Designing a minibinder against a Rieske 2Fe-2S domain-containing protein

The target was a Rieske 2Fe-2S domain-containing protein from Candidatus Methanomethylicaceae.

Target sequence: MPEVKVAKVSEIPPGTKKSIKASKTRVLVSNVDGKFYATQSVCSHLNNPLFTGRLQGNTIWCDMHWAAFNVANGEVVKLPEGYSLDKIPPLKTYQIRVEGEDIIVEVPE

Starting binder: QKLPEFLPTALSMEVNGKLYSLLQSKDGIPYLFVKDGDKAVLREISDDEADAVMDAMQEYYLEKGVVPRKPLDVEEYFQ

The two are predicted to dock like this:
């Protein structure tokens, strides 16, 4: 799976996240206390972009129906209003590492 | 001509009095809606243009602190 340099570490300070097109895949890169995670960029509920949501610790909140996910593993932390767990898949996650000052993500071409 | 069926996930932002909305049909096709005064235009755009619009909206949000608004009902402009 190809590796893509998506950003410099300095572009995404702790407690922040950024939506970035990596090759043909748009990913959400989140910095949680200096550790970086990569997930799909849209909420798995109705594809609402997550970059407008709130990142609190490891938790990203979708601001449409208040679903929430753990950015480290994609697991649903809070179900959206009016929905069951079986309709809300976890967020897809991507391998991510820091090499020097570069953030690198593994995504399909 | 009938409008595509849009997902409720439109991302809207007002910049200098113009309203921009990035929309996606249920089939995954991106559209850009622009309202400038009384003029409203909706057009299908390429995936590359949709990514450029997304990046621009994110930078405006991050730089200016302007929170994107939730989806506009574009059907009101074409009824």
């Amino acid at each position: 799976m190809p590796e893509v340099k998506v950003a410099k570490v300095s572009e995404i300070p702790p407690g922040t996240k950024k939506s970035i097109k990596a090759s043909k895949t748009r990913v959400l890169v989140s910095n949680v206390d200096g550790k970086f995670y990569a997930t799909q960029s849209v909420c798995s509920h109705l594809n609402n972009p997550l970059f407008t949501g709130r990142l609190q610790g490891n938790t990203i909140w979708c601001d449409m129906h208040w679903a929430a996910f753990n950015v480290a593993n994609g697991e649903v932390v809070k179900l959206p209003e009016g929905y069951s767990l079986d309709k809300i898949p976890p967020l897809k996650t991507y391998q991510i590492r820091v090499e020097g000052e570069d953030i690198i993500v593994e995504v399909p071409e | 001509q009938k409008l595509p069926e849009f997902l409720p996930t439109a991302l809207s932002m007002e910049v200098n009095g113009k309203l921009y909305s990035l929309l996606q049909s249920k089939d995954g096709i991106p559209y850009l809606f622009v309202k400038d005064g009384d003029k409203a235009v909706l057009r299908e755009i390429s995936d590359d243009e949709a990514d450029a619009v997304m990046d621009a909206m994110q930078e405006y949000y991050l730089e200016k602190g302007v929170v994107p608004r939730k989806p506009l009902d574009v059907e009101e402009y074409f009824q």

All structures, and all verdicts on whether a change helped binding, were computed rather than measured.

1. The variant p.Leu7Asn + p.Lys70Pro altered the binder's loops. Leu7 had no stable target contact, while Lys70 hydrogen-bonded to target Asn48 and formed a salt bridge with Asp63. The pair likely left complex formation about the same. Neither new residue engaged the target, but binder Arg69 gained a hydrogen bond to Thr52, perhaps offsetting the loss.

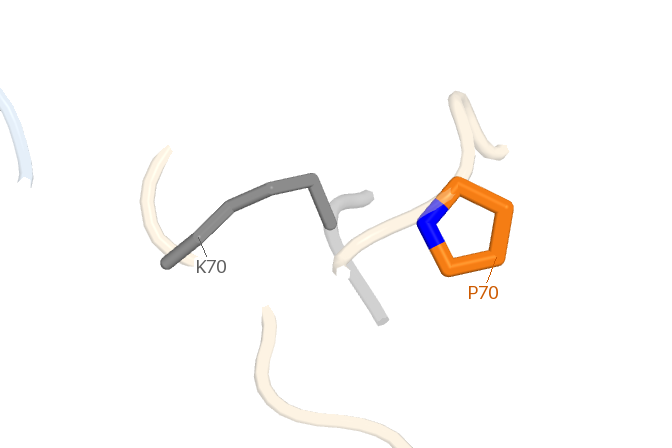
The p.Lys70Pro site, old binder overlaid on the new pose, with the old side chain gray and the new orange; target residues, blue elsewhere, are too distant to appear. In every panel, a dashed line is a polar contact in that particular model; a bond that most other predictions lack is treated as absent in the text.

2. In p.Leu7Ile + p.Asp55Glu + p.Pro71Met, only Asp55 had engaged the target, through a salt bridge from the binder's first helix to Arg26. Predicted binding strength shrank. Glu55 kept the bridge, and Ile7 and Met71 made no steady contact, so the contacts did not explain the decline.

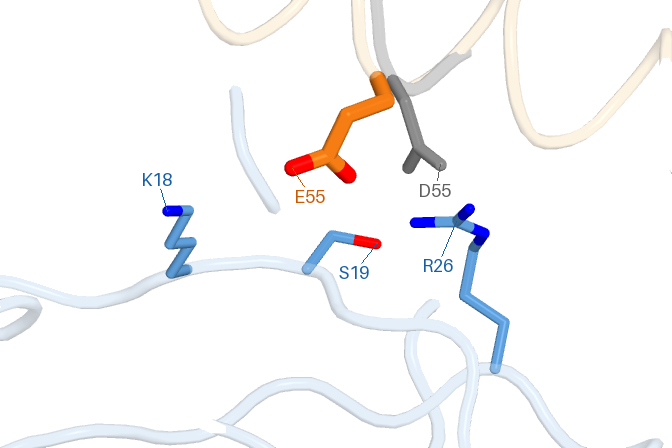
The p.Asp55Glu change beside target Lys18, Ser19 and Arg26.

3. Next came p.Thr9Phe + p.Gln24Met + p.Lys70Met. Thr9 had rested against target Leu46 and Asn48, Gln24 had no steady partner, and Lys70 had bonded to Asn48 and Asp63. Against the running best, the predicted outcome was a wash. Phe9 and binder Arg69 met target Met64, while neither new methionine engaged. Lys70's bonds again looked dispensable.

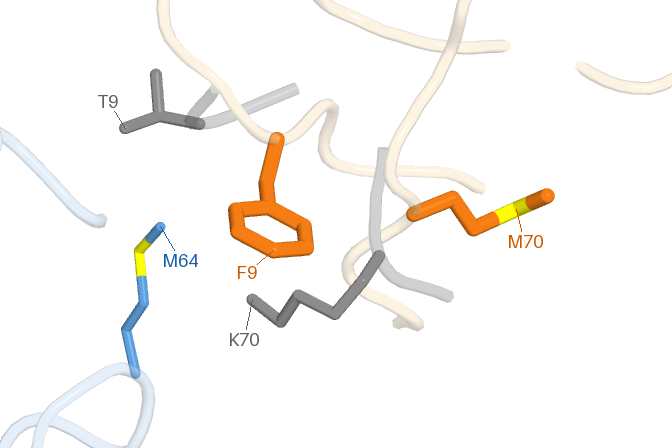
The p.Thr9Phe and p.Lys70Met changes with target Met64, old binder overlaid on the new pose.

4. The variant p.Tyr61Phe + p.Lys70Arg changed a helix residue lying against target Phe51, along with the lysine paired with Asp63. The computed call was that binding stayed roughly flat. Phe61 contacted Phe51 and Thr52, while Arg70 only grazed Asp63. The ring, rather than the hydroxyl, seemed to do position 61's work in this design.

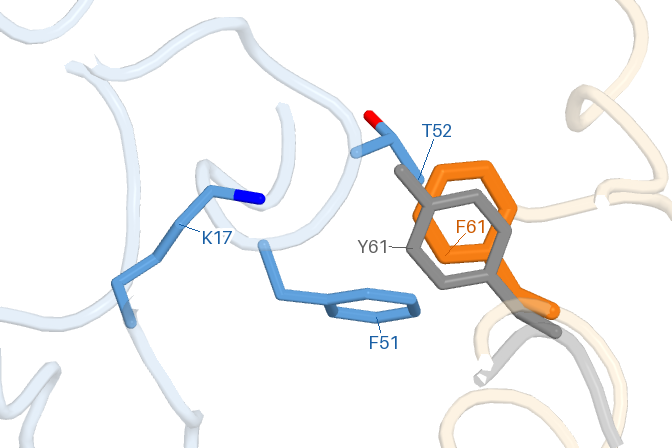
The p.Tyr61Phe change near target Lys17, Phe51 and Thr52.

5. In p.Pro8Ile + p.Asp51Phe, the proline had brushed target Leu46 and Met64. Binder Asp51 had formed salt bridges with Lys21 and Arg26, plus a backbone hydrogen bond to Arg26. Modelled engagement of the target waned sharply, and the binder could not be placed reliably. Removing an acid from between basic side chains was a plausible cause, though Ile8 may have contributed.

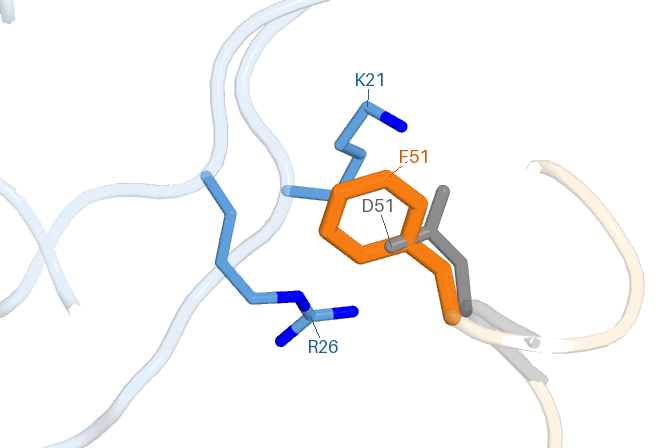
The p.Asp51Phe change with target Lys21 and Arg26, overlaid on the earlier design's pose.

6. The variant p.Asp55Glu + p.Gln58Thr changed Arg26's partner Asp55 and its helix neighbor Gln58, which lay against target Lys18, Ser19 and Phe51 and hydrogen-bonded to Ser19's backbone. The pair likely disfavored complex formation strongly. No dependable pose emerged. Since Glu55 had accompanied a smaller loss earlier, suspicion fell on threonine, probably too short to reach that backbone.

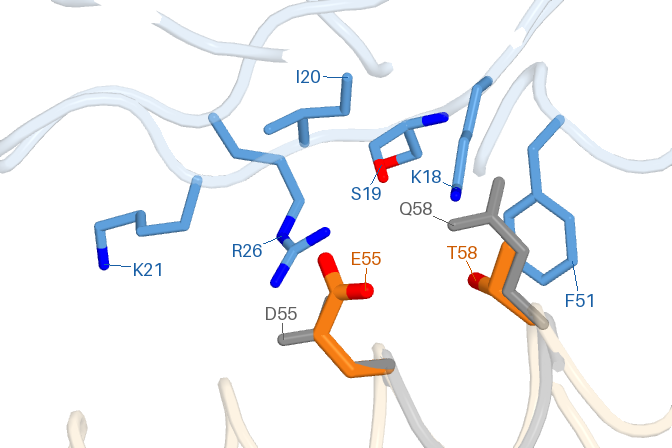
The p.Gln58Thr and p.Asp55Glu changes near target Lys18, Ser19, Arg26 and Phe51, overlaid on the earlier design's pose.

7. With p.Thr9Leu + p.Asp55Gln, the residues replaced had touched target Leu46 and Asn48, and Arg26, respectively. Predicted binding strength fell steeply, leaving the binder's placement uncertain. Glutamine cannot form a salt bridge, which may have been the larger problem, but Leu9 was not tested separately.

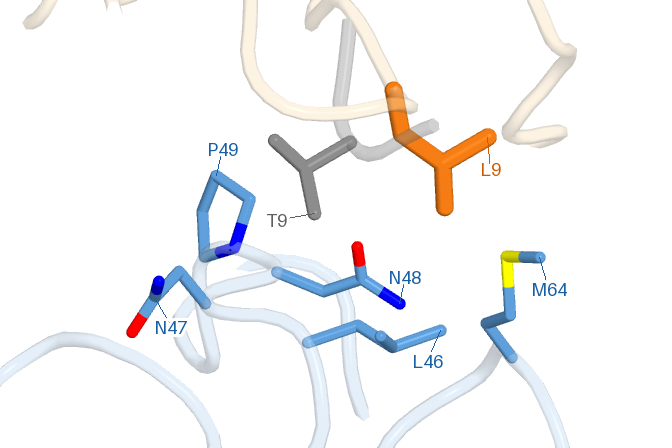
The p.Thr9Leu change near target Leu46, Asn47, Asn48, Pro49 and Met64.

8. The variant p.Val15Tyr + p.Lys64Gly + p.Arg69Asn changed binder residues that had no steady target contact. The predicted outcome was a gain, and this became the running best. Asn69 hydrogen-bonded to target Thr52 and the backbone of Pro49, suggesting that a compact amide suited this polar loop. Tyr15 and Gly64 made no stable contact, though they could have helped indirectly.

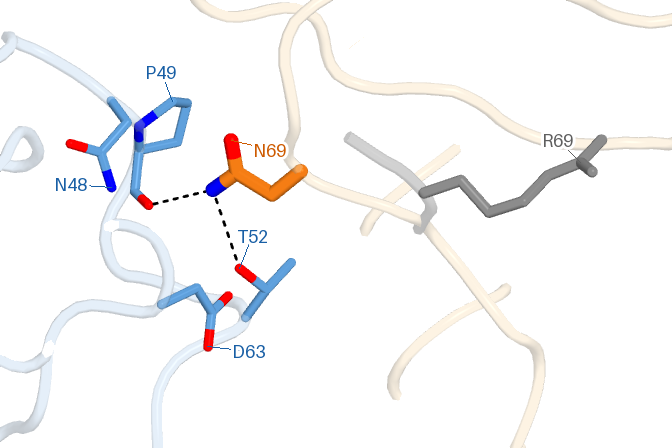
The p.Arg69Asn change with target Asn48, Pro49, Thr52 and Asp63, old binder overlaid on the new pose.

9. On that new background came p.Asp51Trp + p.Tyr61His. Asp51 had bridged target Lys21 and Arg26, while Tyr61 lay against Phe51 and Thr52 and now hydrogen-bonded to Thr52's backbone. Computed binding was far down, with no trustworthy pose. A bulky, uncharged ring again seemed a poor substitute for Asp51, although His61 could have shared the blame.

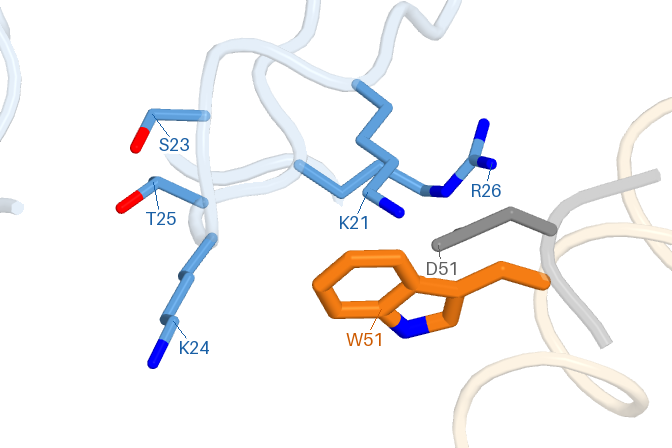
The p.Asp51Trp change near target Lys21, Ser23, Lys24, Thr25 and Arg26.

10. The variant p.Asp51His + p.Asp55Leu replaced both helix aspartates, which between them had paired with target Lys21 and Arg26. Modelled engagement waned greatly, and the complex could not be resolved with confidence. The basic patch had probably lost the negative charge that anchored the helix to it.

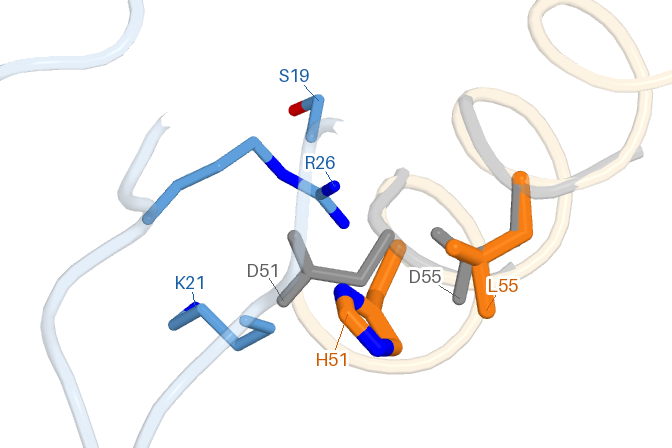
The p.Asp51His and p.Asp55Leu changes with target Ser19, Lys21 and Arg26, overlaid on the earlier design's pose.

11. In p.Asp51Ser + p.Tyr61Phe + p.Lys70Glu, Asp51 had bridged target Lys21 and Arg26, Tyr61 had met Phe51 and Thr52, and Lys70 had only skimmed Met64. The combination likely disfavored complex formation heavily. Ser51 hydrogen-bonded to Arg26 but made no salt bridges. Phe61 kept its packing without the bond to Thr52's backbone, Glu70 was unengaged, and binder Thr9 lost Asn48. Positions 61 and 70 had tolerated change before, pointing tentatively to Asp51's charge.

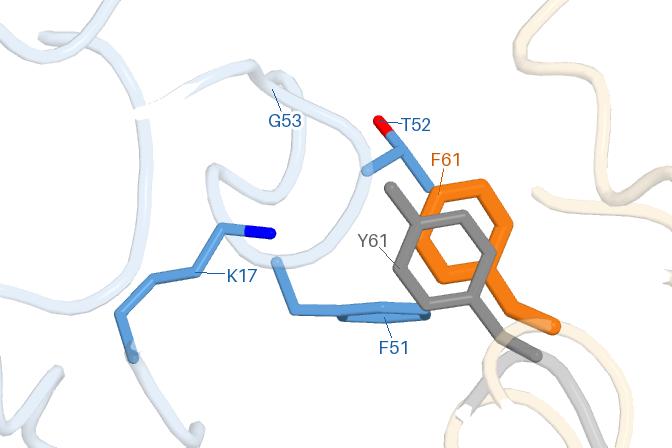
The p.Tyr61Phe change near target Lys17, Phe51, Thr52 and Gly53.

12. The variant p.Leu7Tyr + p.Thr9Phe changed the binder's N-terminal loop, where Leu7 had no steady partner and Thr9 touched target Asn48 and Met64. Predicted binding strength grew, making this the running best. Tyr7 lay against Leu46 and Asn47, Phe9 covered Asn47, Asn48 and Pro49, and binder Asn69 gained a hydrogen bond to Asp63. The broad rings probably buried more of the target's loop. Phe9 had sat differently in the neutral third variant, so its value may have depended on its neighbors.

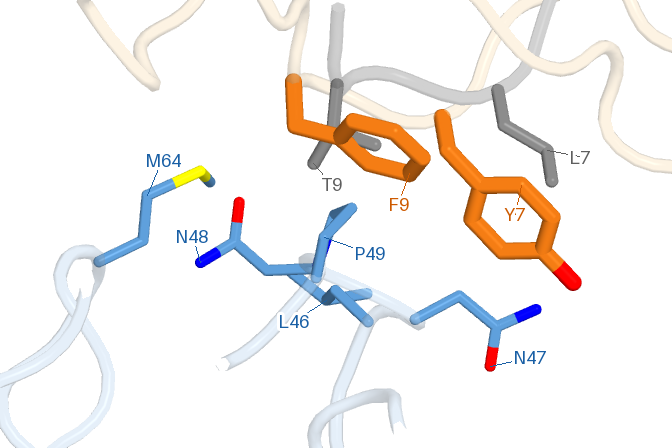
The p.Thr9Phe and p.Leu7Tyr changes with target Leu46, Asn47, Asn48, Pro49 and Met64.

13. Next was p.Pro8His + p.Phe9Trp + p.Asn69His. Pro8 had contacted target Leu46 and Met64, Phe9 had covered Asn47 through Pro49, and Asn69 had hydrogen-bonded to Asn48, Thr52, Asp63 and Pro49's backbone. The predicted outcome was a large loss. His8 disengaged and Trp9 shifted to Met64. His69 kept the bonds to Thr52 and Asp63, but merely leaned on Asn48, Pro49 and Met64. The larger side chains apparently spoiled a close fit.

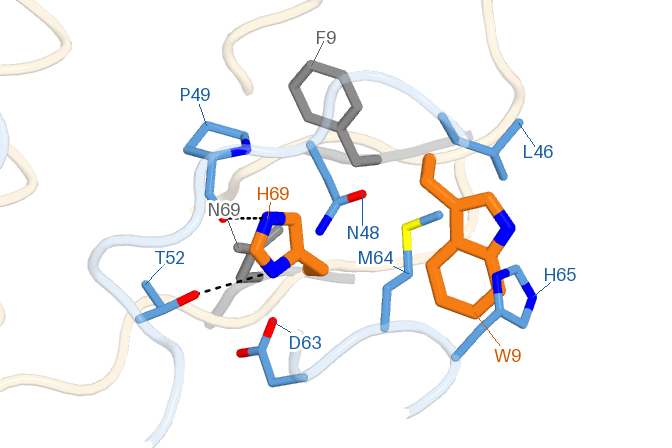
The p.Asn69His and p.Phe9Trp changes near target Asn48, Pro49, Thr52, Asp63 and Met64.

14. In p.Met54Glu + p.Tyr61Gln + p.Asn69Arg, Met54 had rested on target Arg26 and Phe51, Tyr61 on Phe51 and Thr52, and Asn69 had bonded across the polar loop. Computed binding was sharply down. Glu54 added a salt bridge to Arg26 and a hydrogen bond to Ser19, but Gln61 lost Thr52, and Arg69 touched Asn48 and Met64 without hydrogen bonding. Binder Leu11 gained Thr52, while Tyr7 lost Asn47 and Phe9 lost Asn48. The new bonds apparently could not repay the losses.

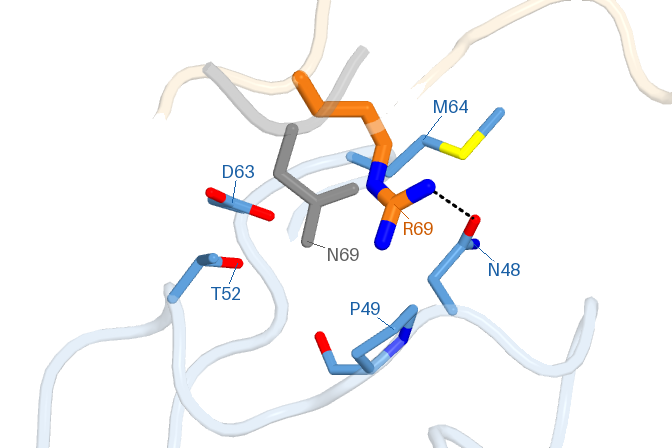
The p.Asn69Arg change with target Asn48, Pro49, Thr52, Asp63 and Met64.

15. The variant p.Phe9His + p.Met54Gln + p.Asn69Leu replaced the ring over target Asn47 through Pro49, the methionine against Arg26 and Phe51, and the hydrogen-bonding asparagine. Modelled engagement waned. His9 moved to Met64, Gln54 kept its packing and bonded to Ser19, and Leu69 touched Asn48 and Met64. Leucine resembles asparagine in size but has no side-chain hydrogen-bonding groups, which plausibly explained part of the drop.

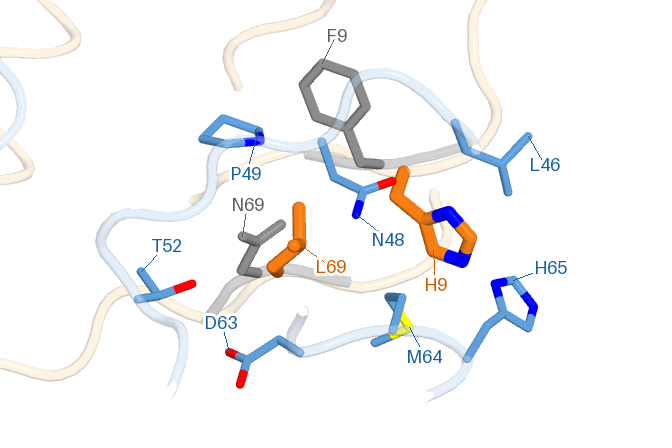
The p.Asn69Leu and p.Phe9His changes near target Asn48, Pro49, Thr52, Asp63 and Met64.

16. In p.Leu11Arg + p.Tyr61His + p.Leu62Met, the strand residue Leu11 had lain against target Pro49 and Phe51, Tyr61 against Phe51 and Thr52, and Leu62 against Lys18. Together the changes likely disfavored complex formation strongly. Arg11 bonded to Asn48, Thr52 and Pro49's backbone and bridged to Asp63, while binder Val67 gained Phe51. However, His61 lost the bond to Thr52's backbone, Met62 disengaged, Tyr7 left Leu46 and Asn47, and Phe9 left Asn48. Arginine may have won its contacts by displacing its neighbors.

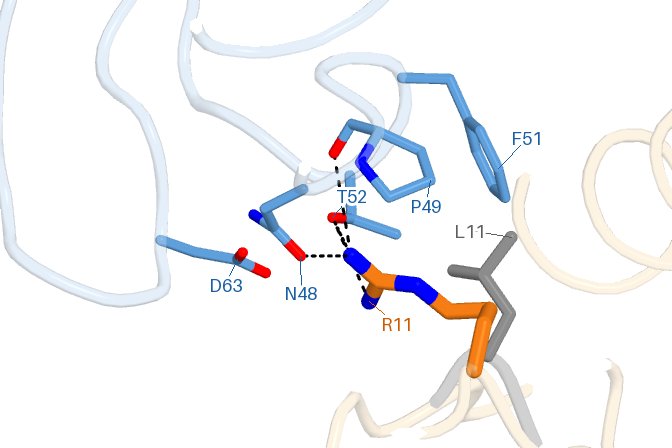
The p.Leu11Arg change with target Asn48, Pro49, Phe51, Thr52 and Asp63.

17. The variant p.Tyr7Thr + p.Met54Glu replaced the ring against target Leu46 and Asn47 and the methionine against Arg26 and Phe51. Predicted binding strength shrank. Thr7 only grazed Leu46, which binder Phe9 now also touched, and Glu54 again bonded to Ser19 and Arg26. Losing the ring, putting a charge beside Phe51, or both could have been responsible.

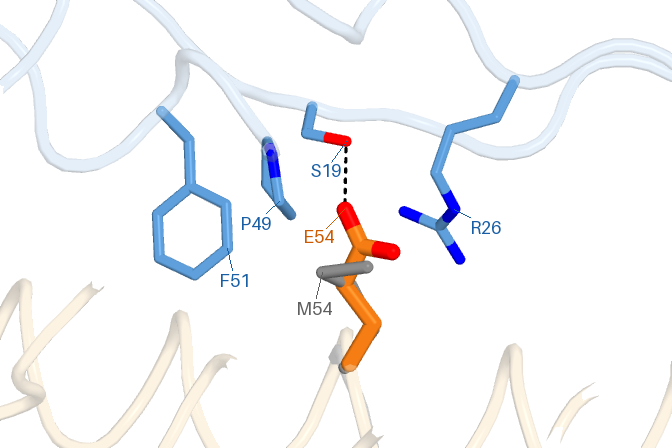
The p.Met54Glu change with target Ser19, Arg26, Pro49 and Phe51.

The best design overall was the twelfth variant, carrying p.Leu7Tyr + p.Thr9Phe + p.Val15Tyr + p.Lys64Gly + p.Arg69Asn. It was predicted to bind far better than the starting design, with a confidently modelled interface.

Final binder: QKLPEFYPFALSMEYNGKLYSLLQSKDGIPYLFVKDGDKAVLREISDDEADAVMDAMQEYYLEGGVVPNKPLDVEEYFQ

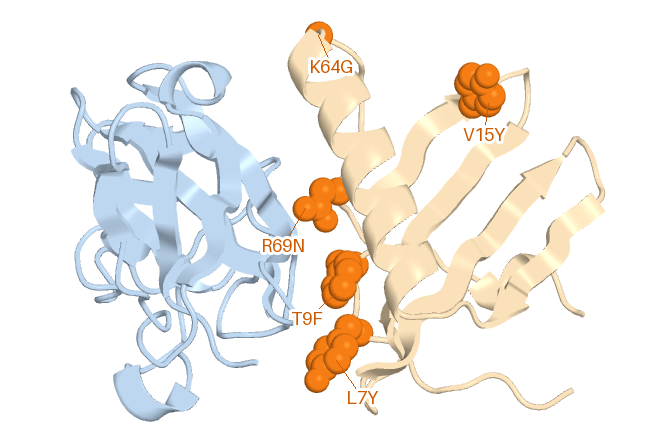
The whole final complex, with the target pale blue, the binder pale orange and side chains differing from the start as orange spheres.

Because changes always came in groups, the preferences at single positions remained inferences. On the binder's helix, the predictions favored aspartates at 51 and 55 facing target Lys21 and Arg26, and Gln58 reaching the backbone of Ser19. Around target Phe51 they favored nonpolar Leu11 and Met54 and a six-membered aromatic ring at 61. Along the target loop from Leu46 to Thr52, they favored Tyr7 and Phe9 with Pro8 between them, and a small amide at 69 that could hydrogen-bond there and to Asp63. Binder position 70 seemed comparatively tolerant.

The predictions argued against neutralizing either aspartate, shortening Gln58, or replacing Asn69 with something bulky or nonpolar. They also argued against polar substitutions at binder positions 11 and 54, where new hydrogen bonds and salt bridges appeared only in variants expected to bind less well.